# Editing a nanobody against a putative secreted protein from Sagittula

Target sequence, possibly one domain of the protein: MRQAWILTLVIPALAACQPVPDARDPAPVCAAGQFAGLVGQPVAEAAVVPEPKRIIRPGDMITEDYRLDRTNVYLDAQDVITTLKCG

Starting nanobody, numbered sequentially along the chain: QVQLQESGGGLVQSGGSLRLSCAASRNIGDFPLIGWYRQAPGNQRELVASIFRSGKTYYVDSVKGRFTISRDIAENTVYLQMNSLNPEDTAVYYCKGLELRSGRLKSYWGKGTQVTVSS

Predicted starting complex, target first:
């Protein structure tokens, strides 16, 4: 006979297997990766990028308070999106 | 896969009006952005108007006051009402949708509808 039980209490362990969303994943909190498809598009489409974000044009002064959750959307002189980066 | 189908294009005299429709195969209420682009012969495709998930709209300067973008979420359709048309509005008009799926932004285009404005 087997056994057999047993029971297998194994079951309880599964109840605790929730990934804690403590993955304050620096990259996932910043939307640069998710919205990389905006490169080459006009600045108007940057409105789909979630906050916090900032739009950076050539020559703009940028604060040095590097924030991993903020998405920086860089433009060229024609207001076309060139790069998205966290910071 | 999202499918977008434009309709409502045609020939119209200068000063006239047309209403374009873009029917989507998926719930447009979930799209961060749906909009209209146009491409005249010899030119690159350019943005005309956008409507965001929030309902806010955007227009390029050349069409402000003449064109109105709107949507009917229940019918899964986005519209572009074009008034006071002039020959410079002649182009193929394309519907574009942005979808955020599986952590990546993806764009979809319709096949386009011809708008011709005669003088």
């Amino acid at each position: 006979m087997r056994q057999a039980w047993i029971l297998t209490l194994v079951i309880p362990a599964l109840a605790a297997c929730q990934p804690v969303p403590d993955a304050r994943d620096p990259a996932p909190v910043c939307a640069a990766g998710q919205f990389a498809g905006l490169v080459g598009q006009p600045v108007a489409e940057a409105a789909v990028v979630p906050e916090p974000k900032r739009i950076i044009r050539p020559g703009d002064m940028i604060t040095e308070d590097y924030r991993l959750d903020r998405t920086n959307v860089y433009l060229d002189a024609q207001d076309v999106i060139t790069t998205l980066k966290c910071g | 896969q999202v499918q977008l189908q434009e309709s409502g294009g045609g020939l119209v005299q200068s000063g006239g009006s047309l209403r374009l429709s873009c029917a989507a195969s998926r719930n447009i209420g979930d799209f961060p952005l749906i909009g209209w682009y146009r491409q005249a012969p010899g030119n690159q495709r350019e943005l005309v108007a956008s409507i965001f998930r929030s309902g806010k709209t955007y227009y390029v300067d050349s069409v402000k006051g003449r064109f109105t973008i709107s949507r009917d979420i229940a019918e899964n359709t986005v519209y572009l009402q074009m008034n006071s048309l002039n020959p410079e509005d002649t182009a193929v008009y394309y519907c574009k949708g942005l979808e955020l799926r599986s952590g990546r932004l993806k764009s979809y285009w319709g096949k386009g509808t011809q708008v011709t404005v005669s003088s």

All structures and effects on binding here come from computation, not from experiment.

## Trial 1: G103→H, R104→H, L105→F

Q: What do three rings in the binder's CDR3 do?

A: They are predicted to destabilize the complex. Originally, G103 and R104 graze target Q34, while L105 makes a backbone-to-backbone hydrogen bond with it and rests against target F35 and L38. The variant has no reliable pose, so the responsible edit is unclear.

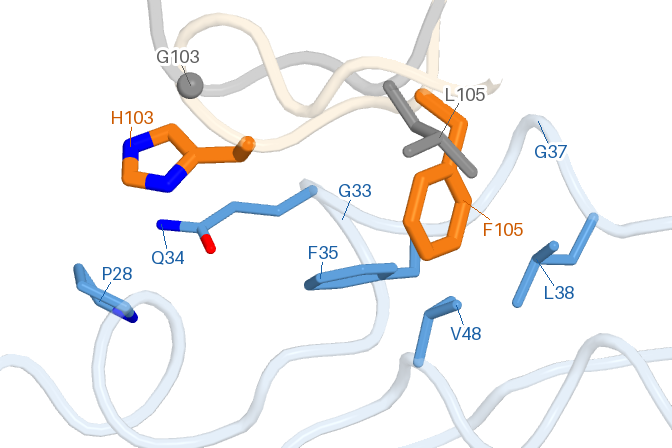
L105→F and G103→H, overlaid on the earlier pose near target Q34, F35 and L38, with old side chains gray, new ones orange and target residues blue. Each close-up shows one of several predicted models, with close polar atoms joined by dashes; the discussion ignores those that don't recur across predictions.

## Trial 2: F52→I, L98→G, G103→D

Q: How do two smaller side chains and an added acid fare?

A: Predicted affinity falls. Binder F52 in CDR2 normally covers target A47 and V48, and L98 in CDR3 brushes target L38, E45 and V48. Shrinking both may remove useful nonpolar surface, but the variant's placement is uncertain and D103 could also contribute.

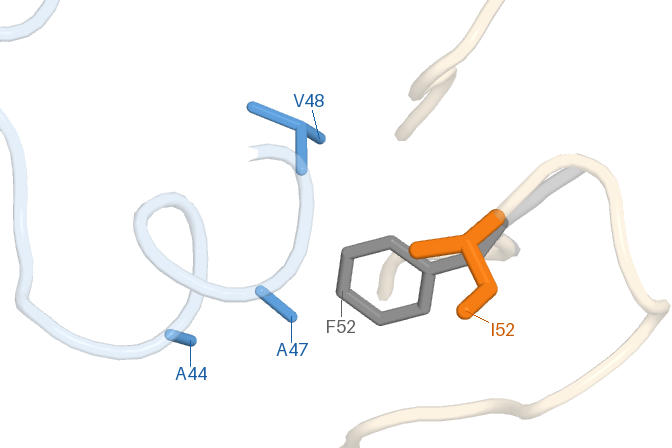
F52→I, overlaid on the earlier pose beside target A44, A47 and V48.

## Trial 3: L33→I

Q: Can an isomer replace this CDR1 leucine?

A: The variant is inferior by the score. Binder L33 lies against target E45 and V48, whereas the I33 variant cannot be placed confidently. Isoleucine is equally hydrophobic but branches nearer the backbone, suggesting that shape matters here.

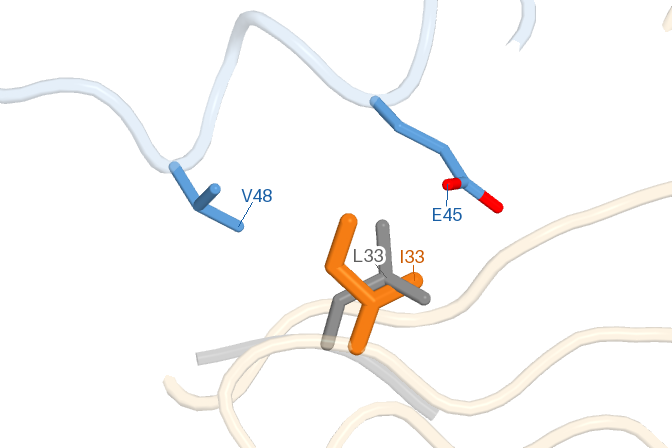
L33→I beside target E45 and V48.

## Trial 4: Y58→H, L105→Y

Q: What follows from histidine in CDR2 and tyrosine in CDR3?

A: The pair is predicted to destabilize the complex. Binder Y58 normally touches target A44, and L105 meets target Q34, F35 and L38. With no dependable new pose, this trial cannot separate the edits.

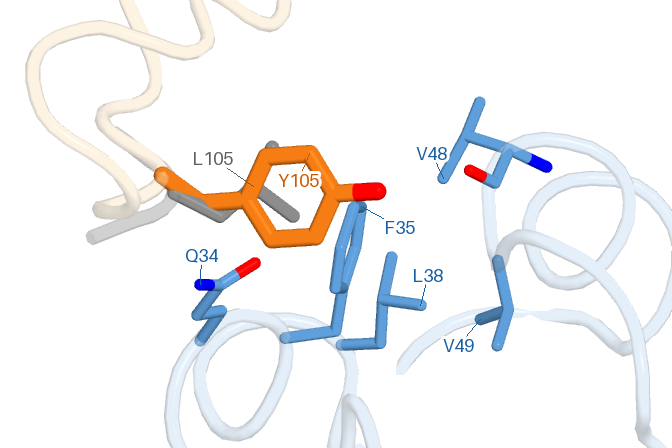
L105→Y, overlaid on the earlier pose near target Q34, F35 and L38.

## Trial 5: L98→V, G103→N, L105→Y

Q: How does this CDR3 combination compare with the start?

A: It is inferior by the score, and its pose is uncertain. The edits alter two light contacts, at binder L98 and G103, and the packing of L105 on target F35 and L38. An aromatic at 105 is a recurring suspect, though not yet tested alone.

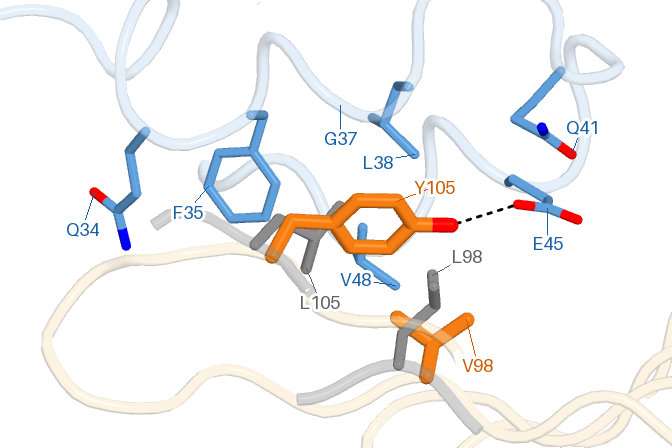
L105→Y and L98→V near target Q34, F35, L38, E45 and V48.

## Trial 6: P32→L

Q: What does leucine do in place of this CDR1 proline?

A: Predicted affinity rises sharply. Binder P32 touches only target V48, but L32 reaches both V48 and F35. The longer nonpolar side chain plausibly bridges these two hydrophobic helix residues. Binder L105 also gains contact with target G37. The edit is carried forward.

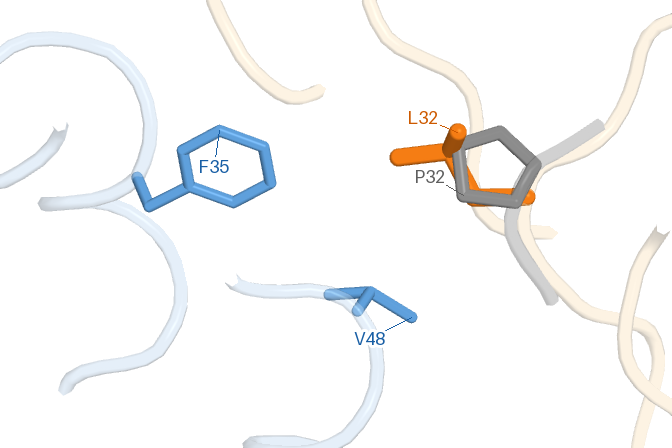
P32→L beside target F35 and V48.

## Trial 7: E99→L, R104→I

Q: What happens when two CDR3 charges give way to hydrocarbon?

A: The edits are predicted to stabilize the complex. Binder position 99 has no lasting target contact either way. R104 grazes target Q34, and I104 grazes both G33 and Q34. Binder G103 gains a backbone hydrogen bond to Q34, while L105 loses its contact with target G37. The loop may settle differently, but neither edit can be credited alone. Both join the best design so far.

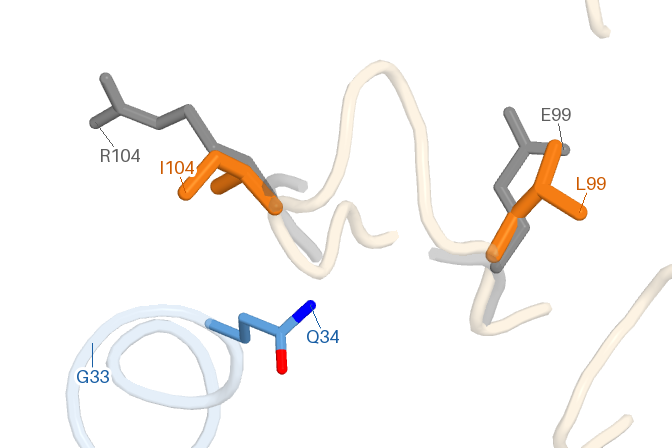
R104→I and E99→L, with target G33 and Q34.

## Trial 8: K106→Q

Q: Does removing another CDR3 charge matter?

A: Predicted affinity is essentially unchanged. Neither lysine nor glutamine at binder position 106 stays in contact with the target, which fits the indifference. The edit is not kept here.

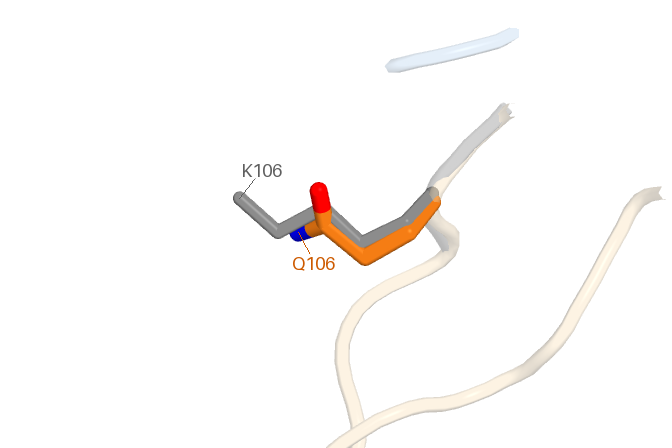
K106→Q, with no target residue near enough to draw.

## Trial 9: L33→P, L98→F, G103→S

Q: How do proline in CDR1 and larger CDR3 residues fare?

A: The variant is far inferior by the score and lacks a trustworthy pose. In the best design so far, binder L33 and L98 both press on target E45 and V48, and the G103 backbone bonds to target Q34. Proline restricts the backbone, phenylalanine adds bulk and serine reduces flexibility; any could be responsible.

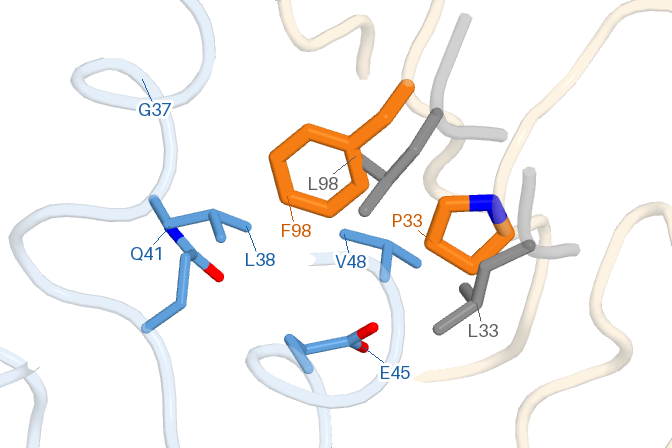
L98→F and L33→P near target L38, E45 and V48.

## Trial 10: L105→Y

Q: What does tyrosine at 105 do by itself?

A: Predicted affinity falls steeply. Binder L105 combines its backbone bond to target Q34 with packing on F35 and L38; with tyrosine, no convincing pose emerges. The large ring probably fits this spot poorly, which could also account for trials 4 and 5.

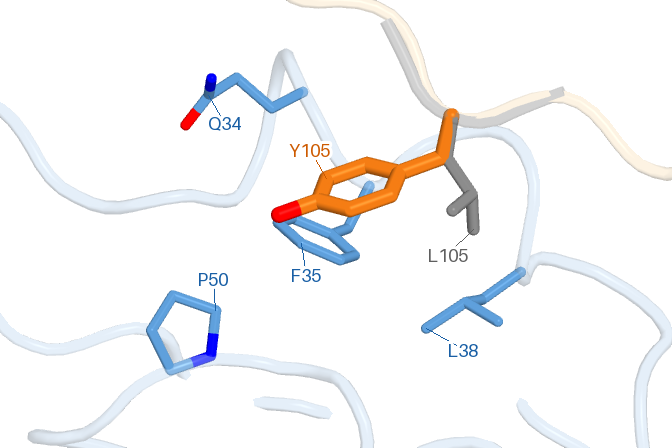
L105→Y, overlaid on the earlier pose near target Q34, F35 and L38.

## Trial 11: S54→D, K106→Q, S107→I

Q: What comes of one CDR2 edit and two late in CDR3?

A: The variant is superior by the score. Binder positions 54 and 106 make no steady target contact before or after. Unlike S107, however, I107 packs against target Q41, and binder L105 regains target G37. Isoleucine is the likeliest contributor, though it is not isolated here. All three edits are carried forward.

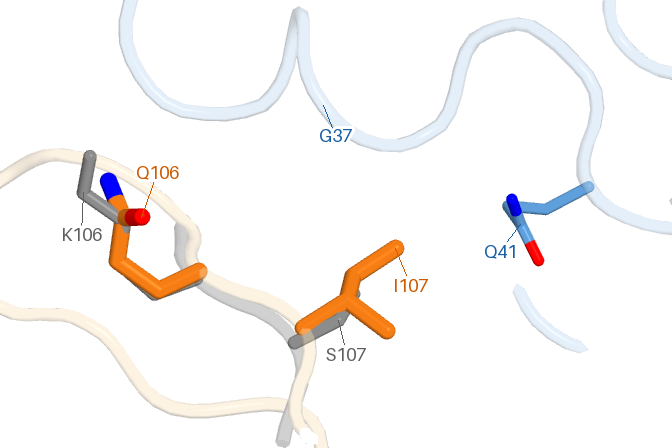
S107→I and K106→Q, with target G37 and Q41.

## Trial 12: Y58→H

Q: What does this CDR2 histidine do alone?

A: Predicted affinity stays about level. Binder H58 touches target A44 just as Y58 does, so either ring seems adequate. This points further toward Y105 as the problem in trial 4. Y58 stays.

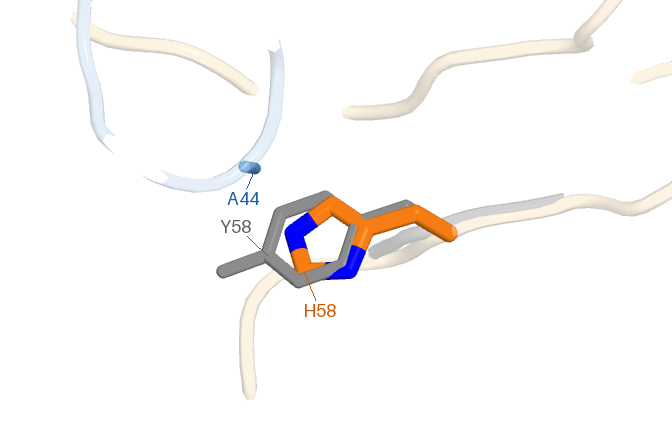
Y58→H beside target A44.

## Trial 13: I107→T

Q: Can threonine stand in for this CDR3 isoleucine?

A: The edit is predicted to destabilize the complex. Binder T107 loses the contact with target Q41, and binder L98 loses its packing on target E45 and V48. Threonine is similarly branched but smaller and polar, so isoleucine's extra hydrocarbon probably both touches the target and steadies the loop. I107 stays.

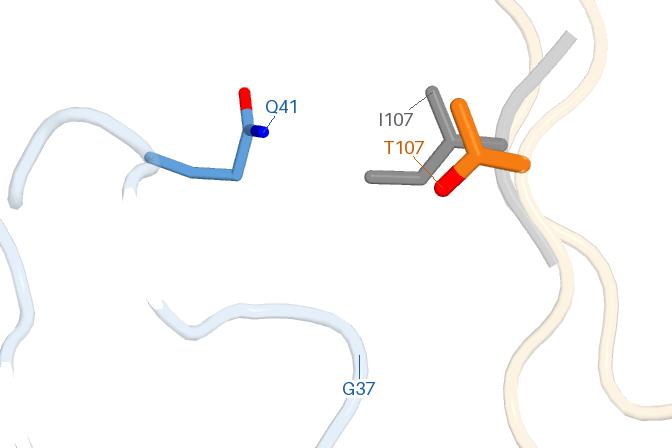
I107→T near target G37 and Q41.

## Trial 14: K96→R, L98→D, I107→Q

Q: How do these three polar replacements in CDR3 fare?

A: Predicted affinity falls a long way, and the pose becomes uncertain. Binder K96 normally hydrogen-bonds to target Q41 and forms a salt bridge with E45, while L98 and I107 pack nearby. Aspartate at 98 might repel target E45, but arginine's different geometry or the loss of I107 could matter too.

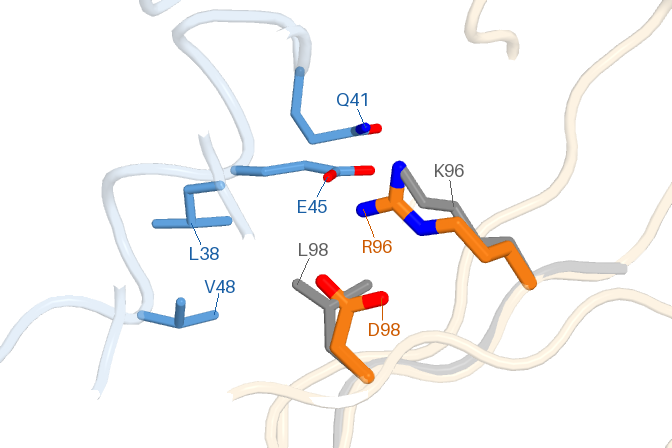
K96→R and L98→D, overlaid on the earlier pose near target L38, Q41, E45 and V48.

## Trial 15: L33→M, F52→Y, L105→F

Q: What do these similar or larger side chains do across three loops?

A: They are predicted to destabilize the complex greatly. Binder M33 keeps target E45 but loses V48. Y52 retains target A47 and V48 and adds a hydrogen bond to the A44 backbone. F105 still packs on target F35, G37 and L38 but loses the backbone bond to Q34, and binder L100 loses target F35. The losses apparently outweigh the new bond, although no edit is isolated.

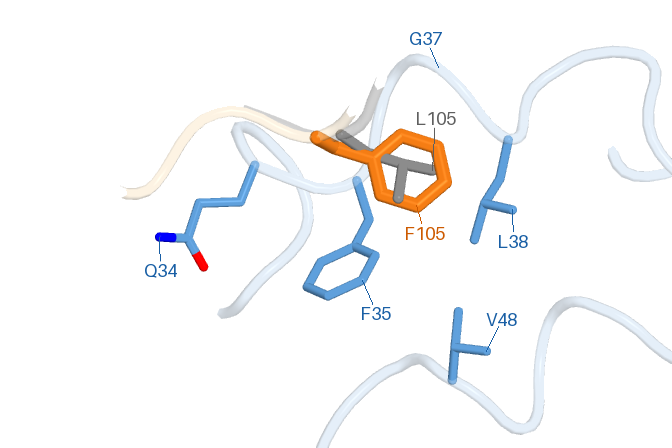
L105→F near target Q34, F35, G37 and L38.

## Trial 16: L32→F, L98→Y

Q: What happens when two contacting leucines become aromatic?

A: By the score, the variant is far inferior. Binder F32 keeps target F35 and V48. Y98 trades target V48 for L38, still touches E45 and hydrogen-bonds to Q41 and E45. Meanwhile binder L100 loses target F35, and L105 loses target G37. The added bulk may displace CDR3, costing more than the new bonds return.

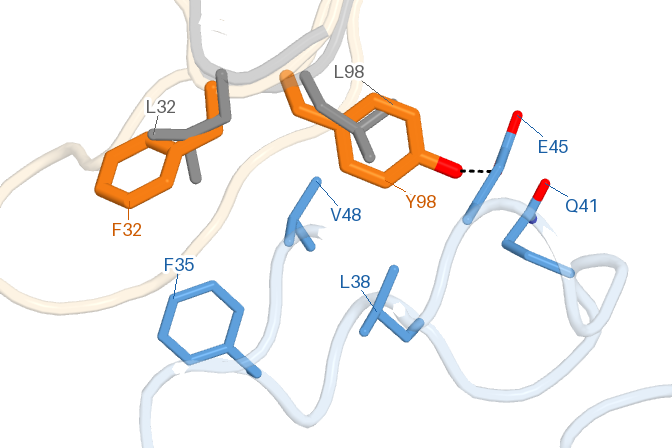
L98→Y and L32→F near target F35, L38, Q41, E45 and V48.

## The final design

The overall best comes from trial 11 and carries P32→L, S54→D, E99→L, R104→I, K106→Q and S107→I. Its predicted affinity is far above the start's, and its interface is modelled with confidence.

Final sequence: QVQLQESGGGLVQSGGSLRLSCAASRNIGDFLLIGWYRQAPGNQRELVASIFRDGKTYYVDSVKGRFTISRDIAENTVYLQMNSLNPEDTAVYYCKGLLLRSGILQIYWGKGTQVTVSS

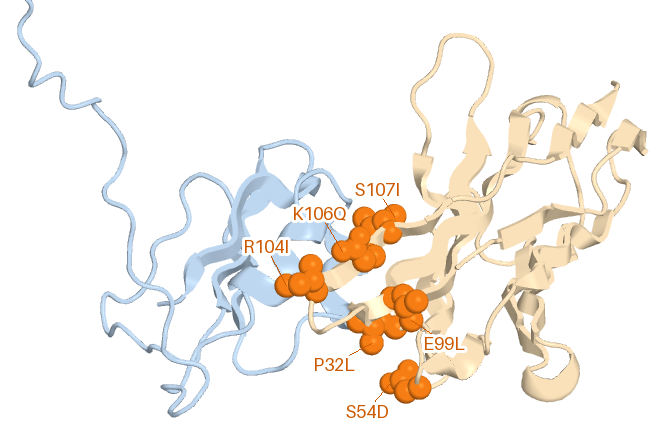
The whole final complex, with the target pale blue, the binder pale orange and side chains that differ from the start as orange spheres.

## What this target wants from a binder

The predictions favor medium-sized aliphatic side chains against the target's helical F35, L38 and V48. On the binder, that means leucine at 32, 33, 98, 100 and 105, plus isoleucine at 107 against target Q41. Binder F52 covers target A47 and V48, framework L47 meets target P42, and either tyrosine or histidine at 58 suits target A44.

The favored design also keeps its polar contacts: binder K96 with target Q41 and E45, framework Y37 with E45, and the backbones of G103 and L105 with target Q34.

Single edits argue against isoleucine at 33, tyrosine at 105 and threonine at 107. Combined edits also caution against phenylalanine at 105 and replacing L98. Extra hydrogen bonds bring no net predicted gain in the variants that give up existing packing.